Biochemist: The target is a TerB family tellurite resistance protein from Cyanobium, possibly just one domain of it: MDLQSAGVILRLLNLVALADGGVSLEEENLLQSLSEQYKLQAKFVTWEDQVSDPSSIEELAVLVKPDQRELAMKTAVMVASASRQPQDDAFICDEENAILNRLAKGLGLSPEQRSAIEAEAAQALEKQPNLWQVLYSVFGHRFDWPGQG

The starting minibinder is: SKEYVKEQIRQIIEQTKKFRDNVKVPKNRNKAEYILEILRKIRDDDELSEKELRRFLIRLILQVLIIAVEELEEQRKKSQ

The two are predicted to dock like this:
Amino acid sequence: MDLQSAGVILRLLNLVALADGGVSLEEENLLQSLSEQYKLQAKFVTWEDQVSDPSSIEELAVLVKPDQRELAMKTAVMVASASRQPQDDAFICDEENAILNRLAKGLGLSPEQRSAIEAEAAQALEKQPNLWQVLYSVFGHRFDWPGQG
Amino acid sequence: SKEYVKEQIRQIIEQTKKFRDNVKVPKNRNKAEYILEILRKIRDDDELSEKELRRFLIRLILQVLIIAVEELEEQRKKSQ
């Protein structure tokens, strides 16, 4: 997977990760405190900037190469599923399901293909529940982190 | 568990520090510094729930990976 394709898919995953709800009061207070202490321009780092400005799900989905569409959908399902606690719900929440529906349509995936991919994503998380390691195995091998040495 | 998530936060802090130390584009270094401050605050926080910590961590991981893609694209352009 080339660097541009990795960037497109990662931006799709970012939109999925943001769809599970707004900023909690505790999260908002933490971000406000950091902005004041660190004296950064808050626009770059607020969750609202990340949601409101970049390309839409539909715009990004059209940039995914045909042979990467199933991978993009699978990793998106894994991101949506991994944020949930066991006591919350065994299923993806309504907001996440809505954005995953938009993604599947944008990728040209049938309901049958999406269902199969969700089963594969569930199996993958069962075998490797550490989402960081999953994302690194898919995308990180191409990076050679600039701190290696 | 909360401890499992905090261990993952510690791992991401170390990776992000390595990334920051080798970033060449000033905008991307500033982003990495801010992400590190957030990671340190949630690592040490006792008020956030496990669910809130997981949401923060997932979002921060994705931000680090996106910044790394942008940095590597810029470095490759400069090497041409």
């Amino acid at each position: 997977m080339d660097l541009q394709s990795a960037g497109v898919i990662l931006r799709l995953l970012n939109l999925v990760a943001l769809a599970d709800g707004g900023v909690s009061l505790e999260e908002e207070n933490l971000l406000q405190s950091l902005s004041e202490q660190y004296k950064l321009q808050a626009k770059f780092v607020t969750w609202e900037d990340q949601v409101s400005d970049p390309s839409s799900i539909e715009e990004l989905a059209v940039l995914v190469k045909p042979d990467q569409r199933e991978l993009a959908m699978k990793t998106a399902v894994m991101v949506a599923s991994a944020s949930r606690q066991p006591q919350d719900d065994a299923f993806i929440c309504d907001e996440e399901n809505a954005i995953l529906n938009r993604l599947a349509k944008g990728l040209g995936l049938s309901p049958e293909q999406r269902s199969a991919i969700e089963a594969e994503a569930a199996q993958a998380l069962e075998k490797q529940p550490n989402l960081w390691q999953v994302l690194y195995s898919v995308f990180g091998h191409r990076f050679d982190w600039p701190g290696q040495g | 568990s909360k401890e499992y998530v905090k261990e993952q936060i510690r791992q991401i802090i170390e990776q992000t520090k390595k990334f920051r130390d080798n970033v060449k584009v000033p905008k991307n270094r500033n982003k990495a510094e801010y992400i590190l401050e957030i990671l340190r605050k949630i690592r040490d926080d006792d008020e956030l729930s496990e669910k809130e910590l997981r949401r923060f961590l997932i979002r921060l991981i994705l931000q680090v990976l996106i910044i790394a893609v942008e940095e590597l694209e810029e470095q490759r352009k400069k090497s041409q």

How does it sit?

Structural biologist: Every structure and binding change here is a computational prediction, not an observation. The binder's helix 3 supplies most of the interface, laying hydrophobic side chains against target L10, L13, L131, W132 and F143, with salt bridges to target D20, E27 and R11. Helix 1 runs past target W132 and W145, and helix 2 covers target L30, L34 and Y38. This design is our first reference.

Biochemist: The first trial changes the binder's Q to A at position 8, E to P at 70 and L to V at 72. What happens?

Structural biologist: It comes out far behind in the prediction. In helix 1, A8 lets go of target N130. In helix 3, P70 gives up the salt bridge to target R11, and V72 trades target L3 for R142 and W145. Proline lacks a backbone NH and may distort the helix, which would fit binder V69 and R76 also leaving target L3.

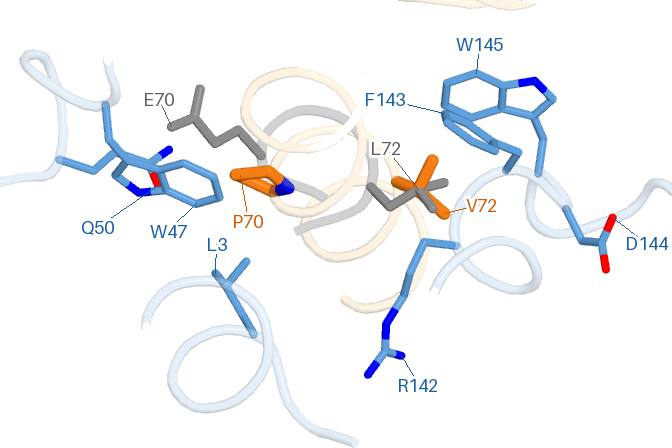
L72V and E70P near target L3, R142, F143 and W145, with the old binder laid onto the new pose, old side chains gray, new ones orange and target residues blue. The close-ups each come from a single predicted structure, whose polar contacts are dashed; the text counts only contacts that most of the models share.

Biochemist: What about R to S at position 55, I to Q at 58 and L to I at 72, all in helix 3?

Structural biologist: The prediction puts that far behind. Serine cannot replace the binder arginine's salt bridge to target E27. Q58 hydrogen-bonds to the backbone of target V79 but leaves A82 and S83, while I72 keeps leucine's partners. Lost charge pairing and a polar group in a largely nonpolar spot are both plausible costs.

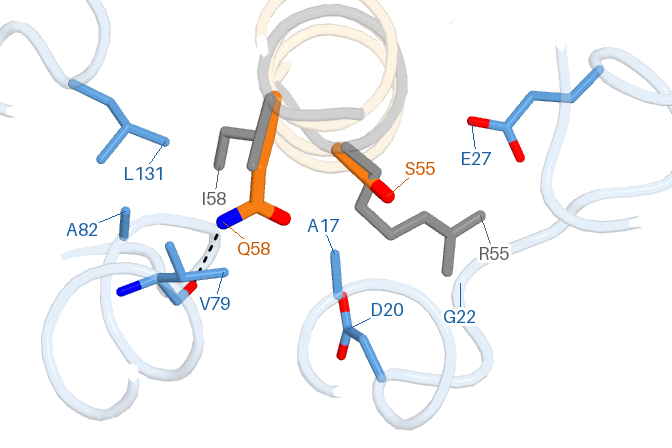
I58Q and R55S with target D20, E27, V79, A82 and L131.

Biochemist: Next come I to T at position 38, E to L at 52 and R to L at 59.

Structural biologist: They come out about level in the prediction. In helix 2, T38 loses target L31 and L34. In helix 3, L52 gives up a hydrogen bond to target S24 but removes a negative charge near E26. L59 stays against target L18 without the salt bridge to D20. Gains and losses may cancel, so the reference stands.

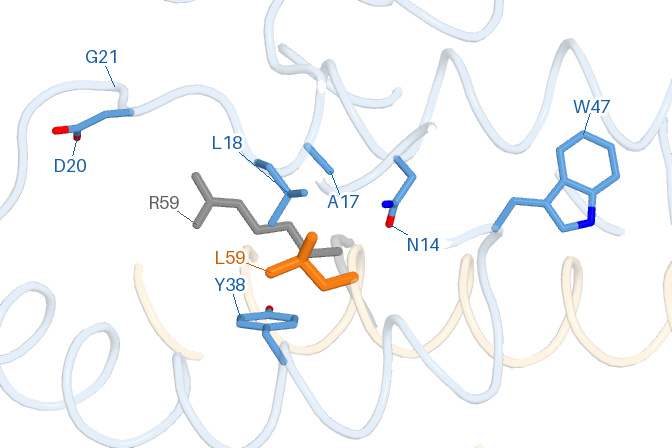
R59L beside target A17, L18, D20 and W47.

Biochemist: And E to M at position 37, I to K at 61 and E to K at 73?

Structural biologist: This design falls far behind in the prediction, and its pose shifts. M37 reaches target Y38 from helix 2. In helix 3, K61 and K73 still touch target W132 and L3 respectively, but binder I58 loses target L131. I suspect the lysine at 61, since burying a charge in hydrophobic surroundings is costly.

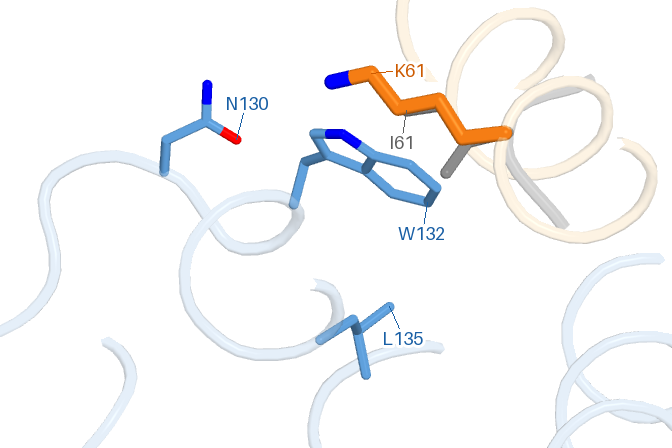
I61K with target N130, W132 and L135.

Biochemist: How about F to Y at position 19, I to Y at 42 and K to A at 51, one in each helix?

Structural biologist: In the prediction, it comes out behind. Y19 keeps target W145, and the larger Y42 reaches target E27 and L30. A51 loses lysine's contact with acidic target D88, while binder V69 slips off target L3 and G7. Those losses may outweigh the added packing.

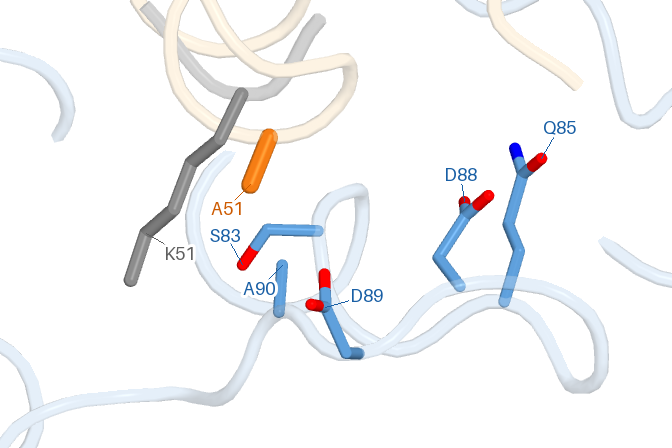
K51A near target Q85, D88 and D89.

Biochemist: Take Q to A at position 15, Y to F at 34 and R to M at 54.

Structural biologist: That comes out ahead in the prediction and becomes the reference. In helix 1, A15 touches target W145 as well as W132. In helix 2, F34 sheds the hydroxyl and stays against target L34, L40 and F44. In helix 3, M54 moves from target Q85 onto A82 and L131. Each puts a less polar group against hydrophobic surface, a likely benefit, though none can be credited alone.

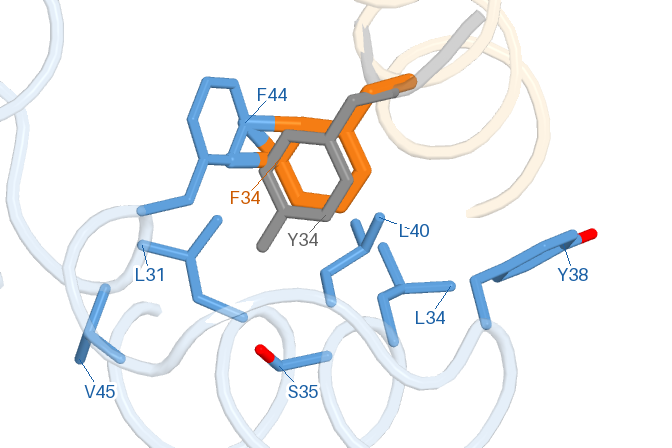
Y34F among target L34, Y38, L40 and F44.

Biochemist: On that background, what of I to A at position 12, I to L at 58 and Q to Y at 63?

Structural biologist: The result is far behind in the prediction. In helix 1, A12 only grazes target W132, where isoleucine packed. L58 shifts from target A82 and S83 toward V79, and Y63 lies against target W47 and V51 without glutamine's hydrogen bond to N14. Binder L65 also loses target W132, so thinner cover of that ring may contribute.

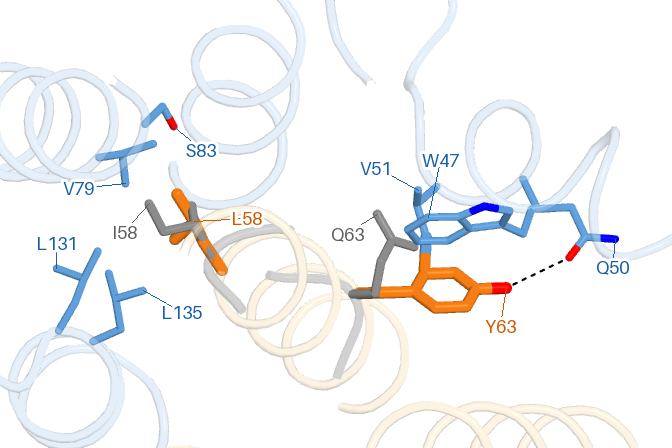
I58L and Q63Y with target W47, V51, V79, S83 and L131.

Biochemist: Then Q to E at position 11, I to L at 12 and E to T at 52?

Structural biologist: The prediction places it ahead, and all three carry forward into a new reference. In helix 1, E11 keeps the hydrogen bonds to target N130 and Q133, and L12 still packs against target W132. The clearest change is T52, which hydrogen-bonds to target E26. A neutral hydroxyl should suit that acidic neighbor better than glutamate does, but its share is not isolated.

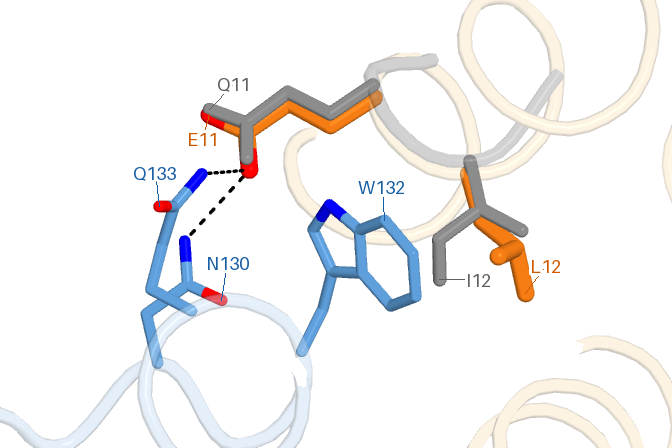
Q11E and I12L beside target N130, W132 and Q133.

Biochemist: Suppose we take N to V at position 22, I to L at 61 and L to I at 72.

Structural biologist: We land far behind in the prediction. In helix 1, V22 hardly reaches target P146. L61 loses target L131, I72 loses target F143, and binder L65 comes off target W132 and L135. Leucine and isoleucine are isomers that branch differently, so shape probably matters along this face of helix 3.

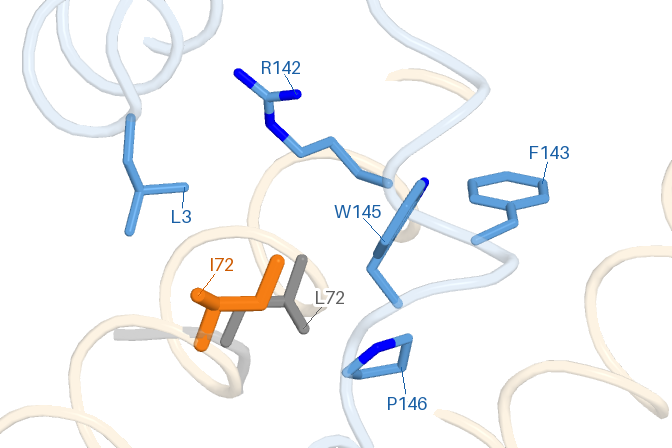
L72I near target L3, F143 and W145.

Biochemist: What follows from D to T at position 45, V to N at 64 and E to K at 70?

Structural biologist: The design comes out behind in the prediction. Position 45, in a loop, has no stable target contact either way. In helix 3, polar N64 loses valine's packing on target W145. K70 replaces the salt bridge to target R11 with a like charge. Either helix change could account for it.

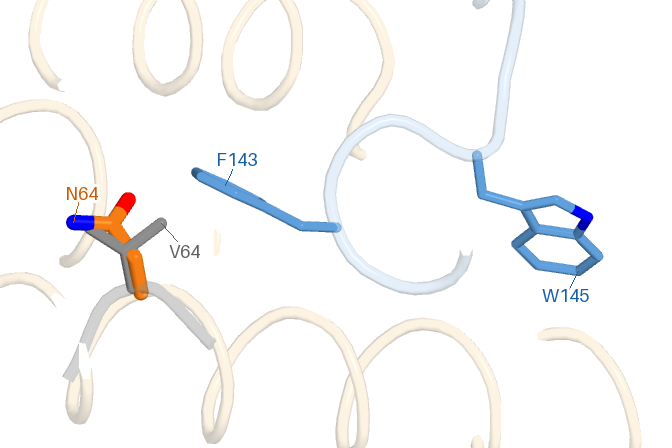
V64N with target F143 and W145.

Biochemist: Now Q to L at position 8, N to R at 22 and L to W at 72.

Structural biologist: That ends up behind in the prediction. L8 still touches target N130, but cannot make glutamine's hydrogen bond to the backbone of target L131. R22 keeps target P146. W72 keeps target L3 and F143 and adds a hydrogen bond to the F143 backbone. The lost bond or the extra bulk may outweigh that gain.

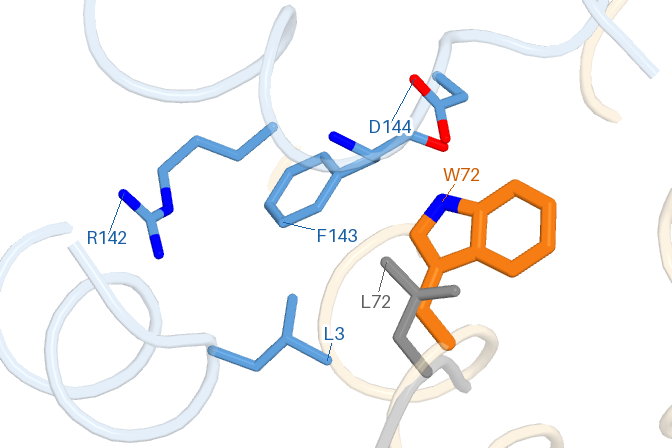
L72W beside target L3, R142 and F143.

Biochemist: And K to L at position 18, I to N at 35 and E to L at 37?

Structural biologist: It is roughly even in the prediction, so the reference stays. In helix 1, the new leucine trades a hydrogen bond to the backbone of target G147 for packing on P146. In helix 2, N35 just brushes target W47, and L37 keeps target Y38. Binder R59 and E70 lose salt bridges to target D20 and R11, so neither pairing looks indispensable.

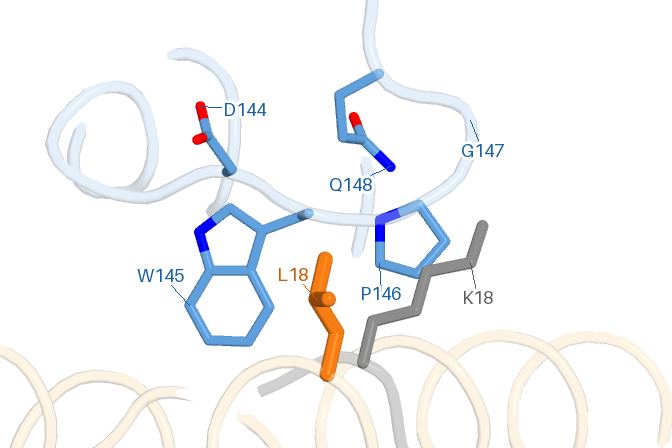
K18L near target W145, P146 and G147.

Biochemist: What about E to R at position 37, R to Q at 55 and I to W at 58?

Structural biologist: The prediction leaves it far behind. R37 keeps target Y38. Q55 hydrogen-bonds to target D20, but arginine's salt bridges to D20 and E27 are gone. W58 spreads onto target M78, V79 and L135, while binder M54 loses target A82. The ring may crowd this site, and a neutral amide probably serves the acidic patch less well.

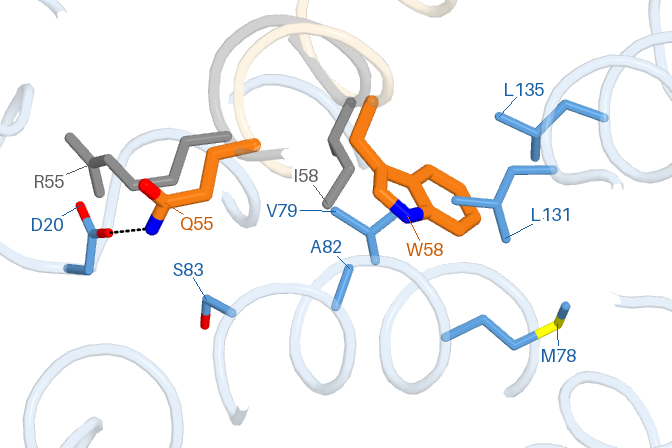
I58W and R55Q with target D20, M78, V79, A82 and L131.

Biochemist: How do E to P at position 11, E to I at 47 and L to V at 48 fare?

Structural biologist: They come out behind in the prediction. P11 touches target W132 but loses the hydrogen bonds to N130 and Q133, and may strain helix 1. In the loop, I47 makes no lasting contact, and the shorter V48 only skims target E26, where leucine packed.

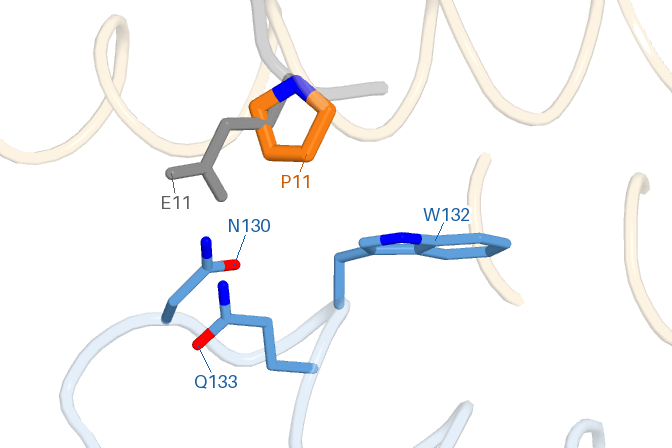
E11P beside target N130, W132 and Q133.

Biochemist: Consider D to E at position 45, I to L at 58 and Q to M at 63.

Structural biologist: This too is behind in the prediction. E45 stays clear of the target. L58 again leaves target A82 and S83, and M63 contacts target W47 and Q50 at the expense of the hydrogen bond to N14. That echoes the earlier trial changing both positions, without telling us which matters more.

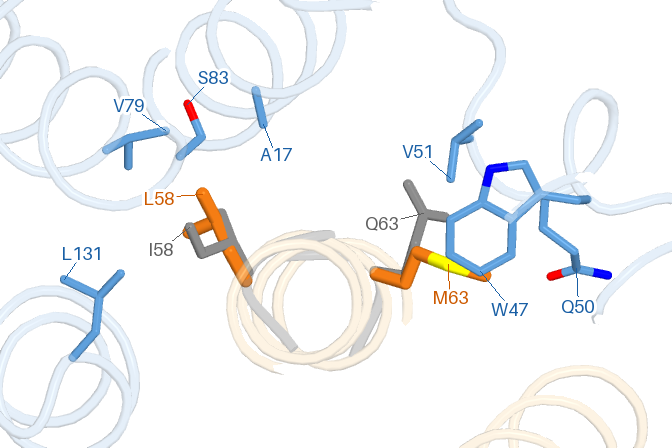
I58L and Q63M with target A17, W47, Q50, V79 and L131.

Biochemist: And K to F at position 41, A to L at 68 and L to W at 72?

Structural biologist: The combination comes out behind in the prediction. In helix 2, F41 adds target L34 to L30. In helix 3, L68 keeps target W145 but loses F143, while W72 retains leucine's partners. Two enlarged side chains a turn apart may fit poorly against these aromatic rings, though the contacts do not settle it.

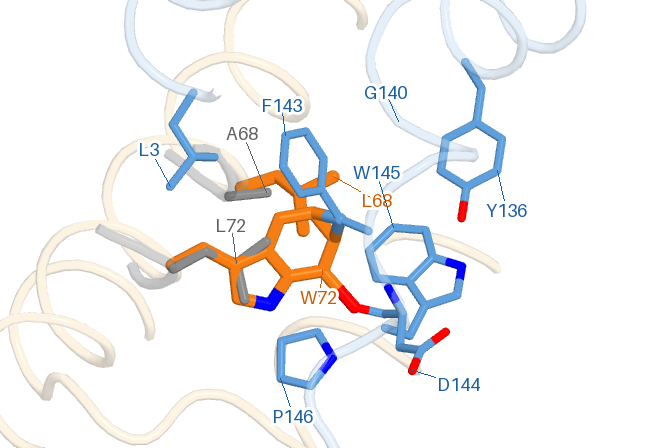
L72W and A68L near target L3, F143 and W145.

Biochemist: Which design is best overall?

Structural biologist: The one combining A15, F34 and M54 with E11, L12 and T52. It comes out far ahead of the start in the prediction, with a confidently modelled interface: SKEYVKEQIRELIEATKKFRDNVKVPKNRNKAEFILEILRKIRDDDELSEKTLMRFLIRLILQVLIIAVEELEEQRKKSQ

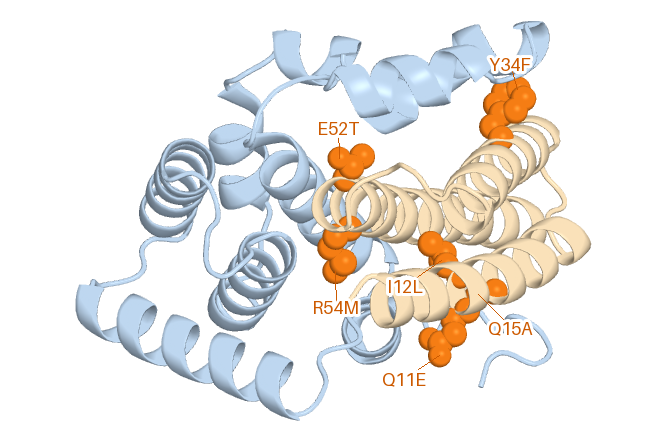
The whole final complex, with the target pale blue, the binder pale orange and side chains that differ from the start as orange spheres.

Biochemist: So what does this target want from a binder?

Structural biologist: The predictions favor a closely fitted hydrophobic face on helix 3. Binder M54, I58 and I61 cover target L131, while V64, L65, A68 and L72 meet the region around target W132, F143 and W145. Nonpolar L12, A15 and F34 extend that surface from the other helices.

Around it, they favor binder R55 at target D20 and E27, neutral T52 at target E26, and hydrogen-bonding side chains at binder 8, 11 and 63. They argue against helix prolines, polar or charged groups at 58, 61 and 64, and extra bulk or altered branching at 58 and 72. Because substitutions always come in groups, each of these single-position preferences remains an inference.